# Lab notebook: a nanobody on an archaeal pyranopterin synthase

Target, probable cyclic pyranopterin monophosphate synthase from Archaea (possibly one domain of it): MVDISGKGVSLREAVAEGFIRLRPSTVELIRDGKVEKGDVITVAKTAGILAAKRTPDLLPLCHPIPLEKVDVDVSLETNGIRVTSRVMAHYKTGVEMEALTAASVALLTVWDMVKKYEKNDQGQYPETSIENIRVVSKIKI

Starting binder, a nanobody: EVQLVESGGGVVQPGGSLRLSCVASRIDISGDVMAWYRQTPGNQRDWLATINSKGGTKYADSVKGRFTVSRDNAKNTVYLQMNSLRPEDTALYYCRDVFKNYWGQGTLVTVSS

The two are predicted to dock like this:
């Protein structure tokens, strides 16, 4: 855990994204609202927002940051789902881990909700992959 | 209707340069985080570069040192300067308003040996 006791407060923003590769047929089930476990977009957004707030519970060396804004966008593409997260706070350290956690948990939630449609006859996931989780923007003002 | 329109794509030899433009209409992008992506067939759109509202930039490792993102808020435009182009840079290039989730339709860049 990094010592931040001597640092000043500033506006912090981070945007993260990631992608889950899915079969096109699975994406169509999501689009059509036919996923058995429920509304994938709404559940994934909610899970990502909650995960952002729980980041120091998951990442033990992260400081607990009182977050001021957490947004999670879940967008369907032909071959999968793109998640984008935005986190803002006034604090002594950045919020990129909160944004990454939000995007990551939203992607895991998509996987869990659609795994029935992604498995082959042997119970494997031949096509499913979470890819390119990254920080796309980080601002300190 | 909000539009992002990319232009400046074309055919170029390896080692060459291109400058892409993304002009926004019916949306003011001056306060927004803007980014460039590229896509090859059968793959997701890959993030390349971001420019924030304060002019701060970030690049994917695959393009760092070769590509430069910039903005001209008076023209409501974002640019991607691409230098030292390689055959693997051949792709459809997209501009995005990142959190508002607007995408352009793309401009094709072909780097042929």
């Amino acid at each position: 855990m990094v010592d931040i006791s001597g640092k000043g407060v500033s506006l912090r923003e981070a945007v993260a994204e990631g992608f889950i590769r899915l079969r096109p047929s699975t994406v169509e089930l999501i689009r059509d609202g036919k996923v058995e476990k429920g509304d994938v977009i709404t559940v994934a957004k909610t899970a990502g927002i909650l995960a952002a707030k729980r980041t120091p519970d998951l990442l033990p060396l992260c400081h607990p940051i009182p977050l001021e804004k957490v947004d999670v966008d879940v967008s369907l593409e032909t071959n999968g789902i793109r998640v984008t997260s935005r986190v803002m706070a006034h604090y002594k350290t950045g919020v990129e881990m909160e944004a990454l956690t939000a995007a990551s948990v939203a992607l895991l939630t998509v996987w869990d909700m659609v795994k029935k449609y992604e498995k082959n006859d042997q119970g494997q996931y031949p096509e499913t992959s979470i890819e390119n989780i990254r920080v796309v923007s980080k601002i300190k003002i | 209707e909000v539009q992002l329109v990319e232009s400046g794509g074309g055919v170029v030899q390896p080692g060459g340069s291109l400058r892409l433009s993304c002009v926004a209409s019916r949306i003011d992008i001056s306060g927004d985080v803007m980014a460039w992506y590229r896509q090859t067939p059968g793959n997701q759109r890959d993030w390349l570069a971001t420019i924030n509202s304060k002019g701060g930039t970030k690049y994917a490792d695959s393009v760092k040192g070769r590509f430069t993102v910039s903005r001209d808020n008076a023209k409501n435009t974002v640019y991607l300067q691409m230098n030292s182009l390689r055959p693997e840079d051949t792709a459809l290039y997209y501009c995005r308003d990142v959190f508002k989730n607007y995408w352009g339709q793309g401009t094709l860049v072909t780097v042929s040996s």

This enzyme family works in molybdenum cofactor biosynthesis. Residues are numbered sequentially along each chain as shown, so binder numbers follow no antibody scheme. Every structure and outcome below is a model's computed view of the interface; nothing here was measured at the bench.

The site lies mostly on target strands, with a few loop residues. It mixes acids (E13, E17, D73, E131), bases (R82, R86, R134, K138) and greasy residues (V15, F19, V136, I139).

In the starting design, the binder's framework contributes Y37 on E17, Q44 on F19 and E131, W47 on R134 and V136, and a backbone hydrogen bond from R45 to R82. V33 in CDR1 sits against S137. In CDR2, T50 and K58 hydrogen-bond to the target backbone at V136 and V135, while N52 rests on I139. In CDR3, R96 pairs with E17, F99 covers D71 and R86, and N101 hydrogen-bonds to S75.

## T50P + R96T + F99M

This variant edits one CDR2 position and two in CDR3. T50 hydrogen-bonds to the backbone of V136 and packs against that residue. R96 forms a salt bridge with E17 and a hydrogen bond to T84. F99 lies against D71 and R86.

The combination is computed to be unfavorable, and the starting design stays the running best. The model finds no reliable placement for the variant, so there are no new contacts to read. Proline and threonine cannot replace the charge and hydrogen bonding of the old pair at 50 and 96, a likely factor, but the three edits cannot be separated.

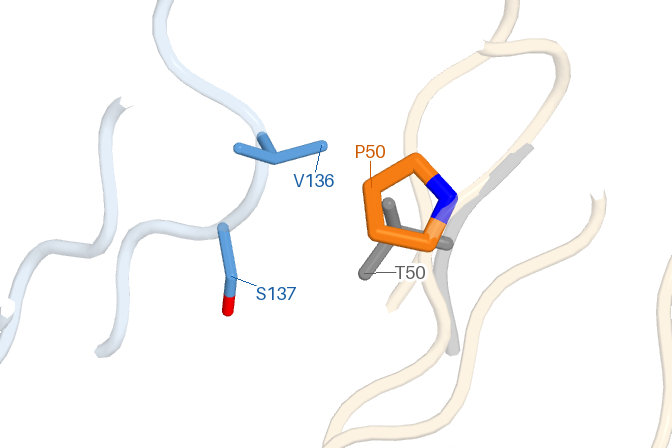
T50P laid onto the earlier design's pose, near target residues V136 and S137; old side chain gray, new one orange, target residues blue. The close-ups each come from a single predicted structure, whose polar contacts are dashed; only those that persist from model to model count as bonds in the text.

## K58F + V98I + F99Y

K58, in CDR2, hydrogen-bonds to the backbone of V135. V98, in CDR3, makes only marginal contact with V15 and T84. Its neighbor F99 packs on D71 and R86.

A large predicted gain follows, and all three edits carry forward in the new running best. F58 now packs on V136, I98 makes fuller contact with V15, and Y99 hydrogen-bonds to E13 while packing on E13 and R86. Tyrosine's hydroxyl adds polarity that phenylalanine lacks, which probably suits acidic E13. How much each edit contributes is not resolved here.

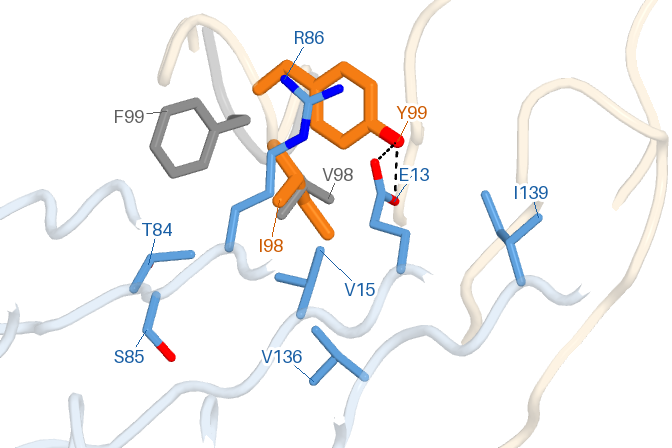
V98I and F99Y beside target residues E13, V15, T84, S85, R86, V136 and I139.

## Y99F

This variant returns position 99 to phenylalanine, leaving the other residues of the running best in place. Y99 hydrogen-bonds to E13 and packs on E13 and R86.

The calculation disfavors the edit, so Y99 stays. F99 packs on V15 and R86, but the bond to E13 is gone, as are F58's contact with V136 and I98's with V15. The missing hydroxyl is the likely cause: the ring alone cannot satisfy E13.

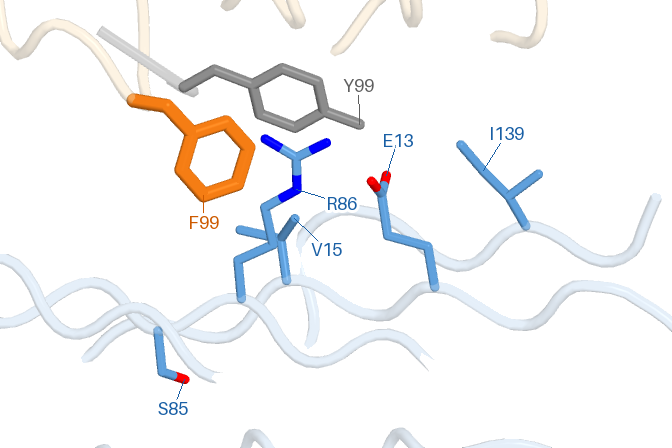
Y99F beside target residues E13, V15, S85, R86 and I139.

## R96T

R96 sits in CDR3, with a salt bridge to E17 and a hydrogen bond to T84. It also lies close to R82, a residue of like charge.

Replacing it with threonine brings a large predicted loss, and the running best keeps R96. No dependable pose emerges. Threonine is neutral and cannot pair with E17, which probably outweighs any relief from the crowding of positive charge near R82.

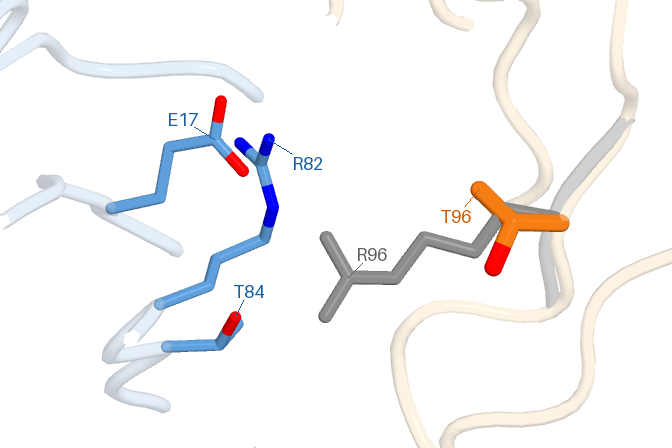
R96T laid onto the earlier design's pose, beside target residues E17, R82 and T84.

## Y99N

Position 99 is edited again, this time to a small polar residue. Y99 still bonds to E13 and packs on E13 and R86.

The variant is strongly disfavored by the calculation and is not carried forward. The model cannot settle on a pose. Asparagine is polar but has no aromatic ring, so polarity alone is probably not enough at this position.

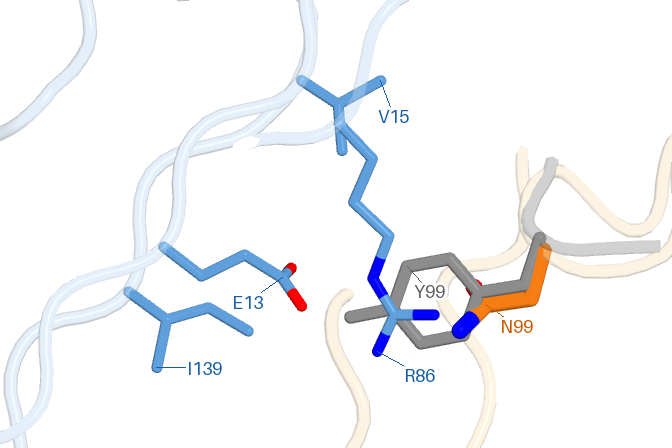
Y99N laid onto the earlier design's pose, beside target residues E13, V15, R86 and I139.

## K54D

K54 is in CDR2, where it packs on I141. The edit reverses its charge.

This is computed to be favorable, and D54 joins the running best. The new side chain makes only a glancing contact with I139. Elsewhere, N52 gains a hydrogen bond to S137, while F58 leaves V136 and now packs on K138. An acid may suit this base-containing edge of the target better than a lysine does, but no new salt bridge appears to confirm it.

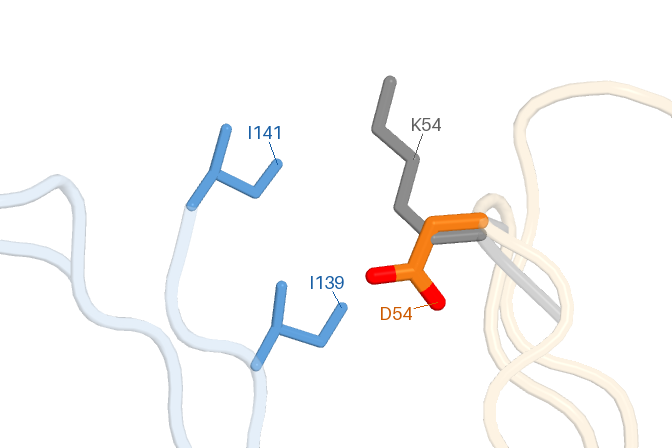
K54D beside target residues I139 and I141.

## F58E + Y99N + N101Q

F58, in CDR2, packs on K138. Y99 bonds to E13 and packs on E13 and R86. N101, also in CDR3, hydrogen-bonds to D73 and S75 and packs on D73.

The trio yields a predicted loss, and the running best is unchanged. E58 packs on S137 and hydrogen-bonds to the backbone of K138, and T50 adds a contact with S137. Against that, N99 has only a faint contact with R86, Q101 keeps its packing on D73 but loses both hydrogen bonds, and framework D46 loses a salt bridge with R134. The lost polar contacts probably outweigh the new ones, though the edits cannot be ranked individually.

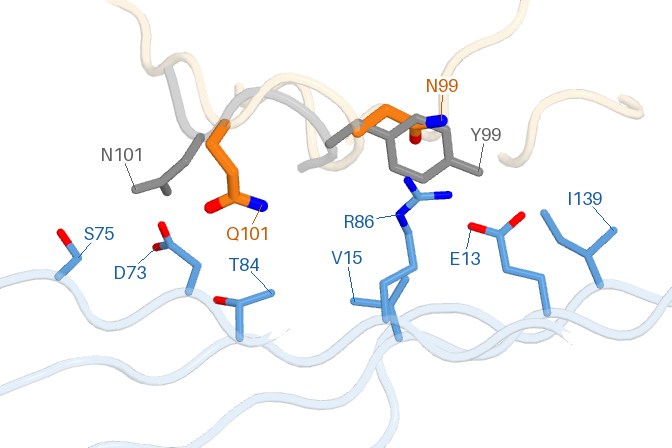
Y99N and N101Q beside target residues E13, V15, D73, S75, T84, R86 and I139.

## F58A

Here position 58 is edited alone. F58 packs on K138, and alanine removes nearly all of that side chain.

The calculation favors the variant, and A58 enters the running best. A58 has no lasting contact with the target, so the contacts do not explain the gain. One possibility is that a greasy ring beside a charged lysine was worth little.

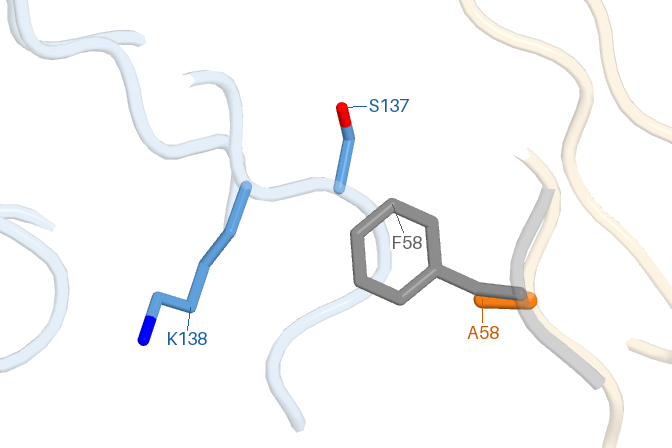
F58A beside target residues S137 and K138.

## I98D

I98 is the CDR3 residue that packs on V15. The edit puts an acid in its place.

The predicted loss is large, and I98 is retained. The model gives no trustworthy pose. A charged side chain is a poor match for greasy V15, which is the likely reason.

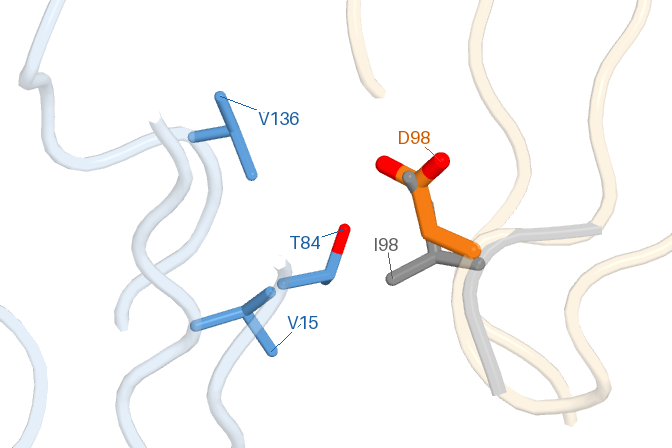
I98D laid onto the earlier design's pose, beside target residues V15, T84 and V136.

## V33L

V33, in CDR1, packs on S137. Leucine is also greasy, but slightly larger.

The variant is computed to be strongly unfavorable, so V33 remains. Its pose is too uncertain to interpret. With polarity essentially unchanged, the added bulk is the most likely problem.

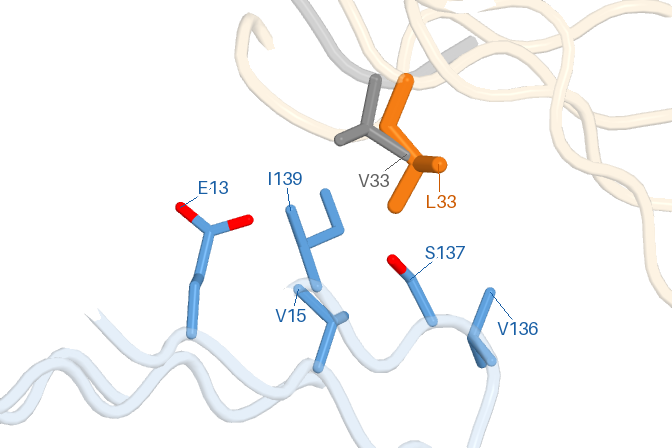
V33L beside target residues E13, V15, V136, S137 and I139.

## V33G + R96H + Y99P

Three contact residues change together. V33 packs on S137; R96 pairs with E17, hydrogen-bonds to T84 and sits near R82; Y99 bonds to E13 and packs on E13 and R86.

The calculation strongly disfavors this combination, and none of it is kept. Again no firm pose results. Glycine has no side chain to pack, and proline has neither tyrosine's ring nor its hydroxyl. Those losses probably matter, but the share of each edit is unknown.

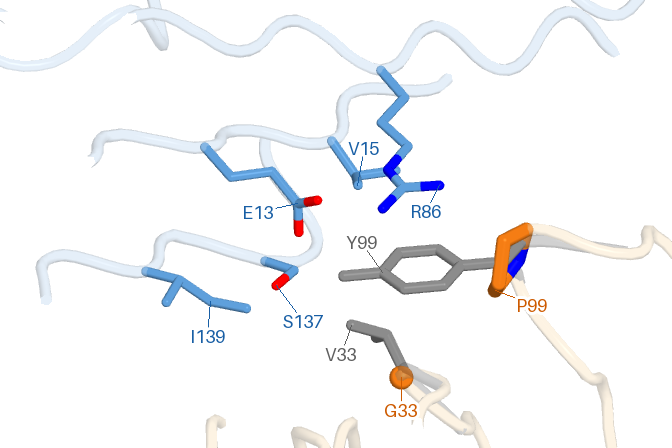
V33G and Y99P laid onto the earlier design's pose, beside target residues E13, V15, R86, S137 and I139.

## G56E

G56 is in CDR2 and has no lasting contact with the target. The edit gives it a long, acidic side chain.

A predicted loss results, and G56 stays. E56 makes no steady contact either, so the interface offers no explanation for the change.

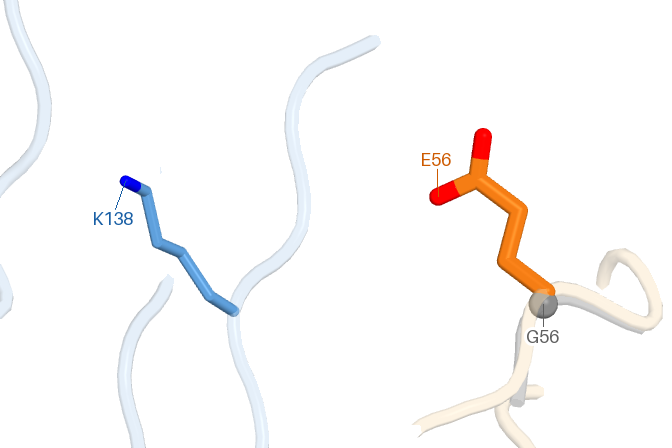
G56E beside target residue K138.

## N52I

N52, in CDR2, hydrogen-bonds to S137 and to the backbone of K138, and packs on I139. Isoleucine is greasy and has a side chain that cannot hydrogen-bond.

This edit is strongly disfavored by the calculation, leaving N52 in the running best. The modelled pose is not reliable. Losing both hydrogen bonds is the probable cause, even with greasy I139 close by.

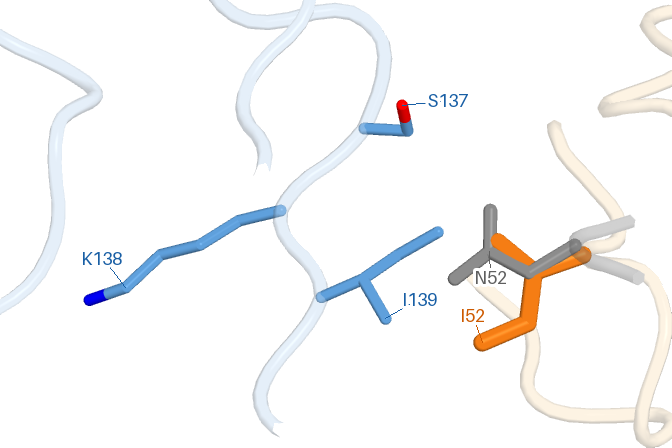
N52I beside target residues S137, K138 and I139.

## T50G

T50 hydrogen-bonds to the backbone of V136 and packs on the same residue. Glycine takes the whole side chain away.

The outcome is a large predicted loss, and T50 is kept. G50 holds no steady contact. D46 loses its salt bridge with R134 and W47 its packing on V136, while W103 gains a contact with R82. Without a side chain, position 50 can neither bond nor pack as before, which likely accounts for much of the loss.

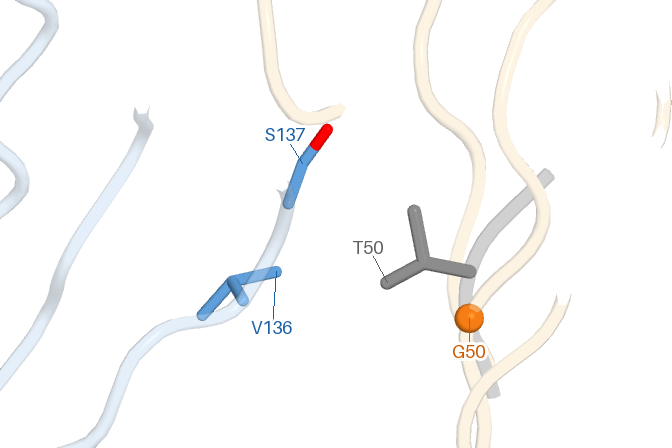
T50G beside target residues V136 and S137.

## S53R + Y99W + N101D

S53, in CDR2, has no steady target contact. Y99 bonds to E13 and packs on E13 and R86, and N101 hydrogen-bonds to D73 and S75.

Together the edits are computed to be strongly unfavorable, and the running best stands. The pose shifts. R53 forms a salt bridge with E13, W99 packs on V15, K69 and R86, and D101 pairs with R86 but sits near like-charged D73. Q44 loses its hydrogen bond to R82, D46 its salt bridge with R134, and R96 moves away from R82. New salt bridges evidently do not guarantee a predicted gain; repulsion between D101 and D73 may contribute.

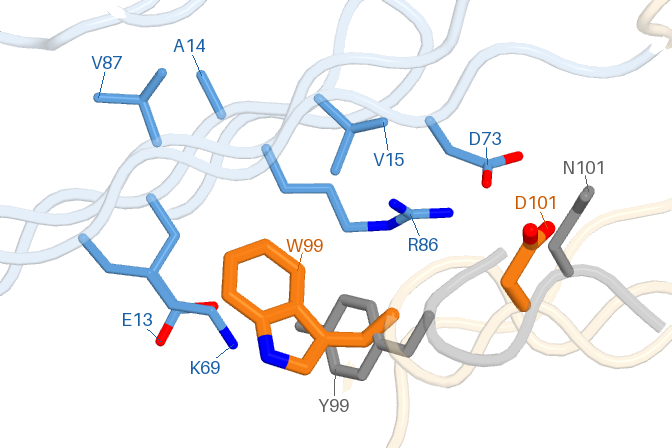
Y99W and N101D beside target residues E13, A14, V15, K69, D73, R86 and V87.

## T50V + R96P + Y99D

T50 bonds to the backbone of V136 and packs there. R96 pairs with E17, bonds to T84 and lies near R82. Y99 bonds to E13 and packs on E13 and R86.

A large predicted loss follows, and no edit is carried forward. The model reaches no confident placement. Valine's side chain cannot hydrogen-bond, proline has no charge for E17, and aspartate would bring an acid toward E13. Any of these could contribute, and they are not separated.

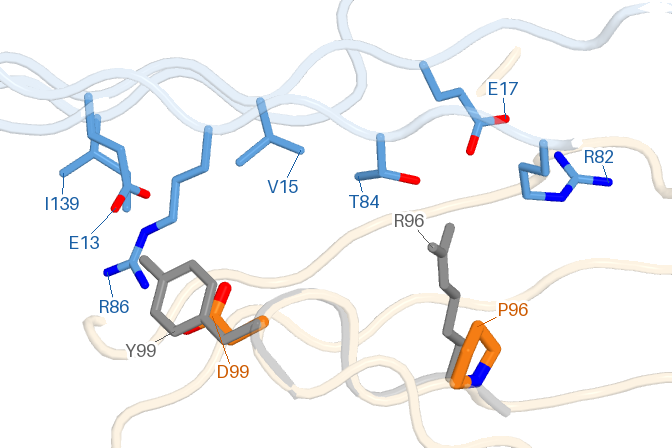
R96P and Y99D laid onto the earlier design's pose, beside target residues E13, V15, E17, R82, T84, R86 and I139.

## K54D + K58A + V98I + F99Y against the start

The best design overall is the F58A variant, which differs from the start at these four positions and is predicted to be far better than it.

Final binder: EVQLVESGGGVVQPGGSLRLSCVASRIDISGDVMAWYRQTPGNQRDWLATINSDGGTAYADSVKGRFTVSRDNAKNTVYLQMNSLRPEDTALYYCRDIYKNYWGQGTLVTVSS

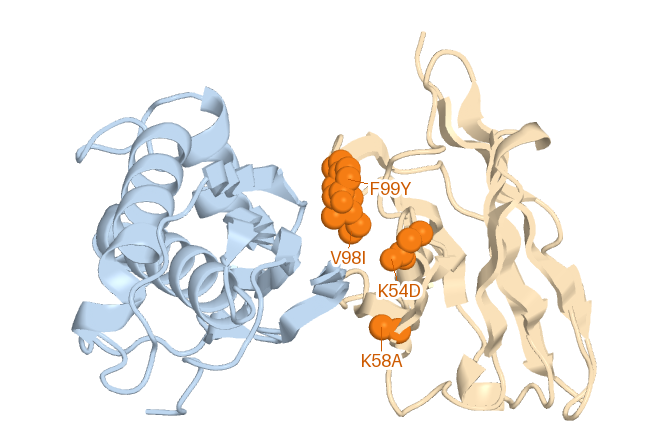
The whole final complex, target pale blue and binder pale orange, with side chains that differ from the start as orange spheres.

## What this target wants from a binder

The predictions favor a CDR3 that matches the target's alternating chemistry. Position 96 wants a positive charge for E17: threonine alone is strongly disfavored, and histidine and proline fail in combinations. Position 99 wants an aromatic ring with a hydroxyl, to reach E13 and cover R86; phenylalanine and asparagine each fall short alone. Position 98 wants a greasy side chain against V15, not an acid. Asparagine at 101 serves D73 and S75, though its replacements were tried only alongside other edits.

In CDR2, the predictions favor small or medium polar side chains that hydrogen-bond: T50 to the backbone of V136, and N52 to S137 and the backbone of K138. In CDR1, V33 fits S137, and even leucine's modest extra bulk is disfavored.

At the CDR2 edge, aspartate is favored over lysine at 54 and alanine over phenylalanine at 58, while glutamate at 56 is disfavored. The contacts explain these three results poorly, so they are weaker guides. What to avoid is clearer: removing the charge at 96, burying an acid against V15, or giving up the hydrogen bonds at 50, 52 and 99.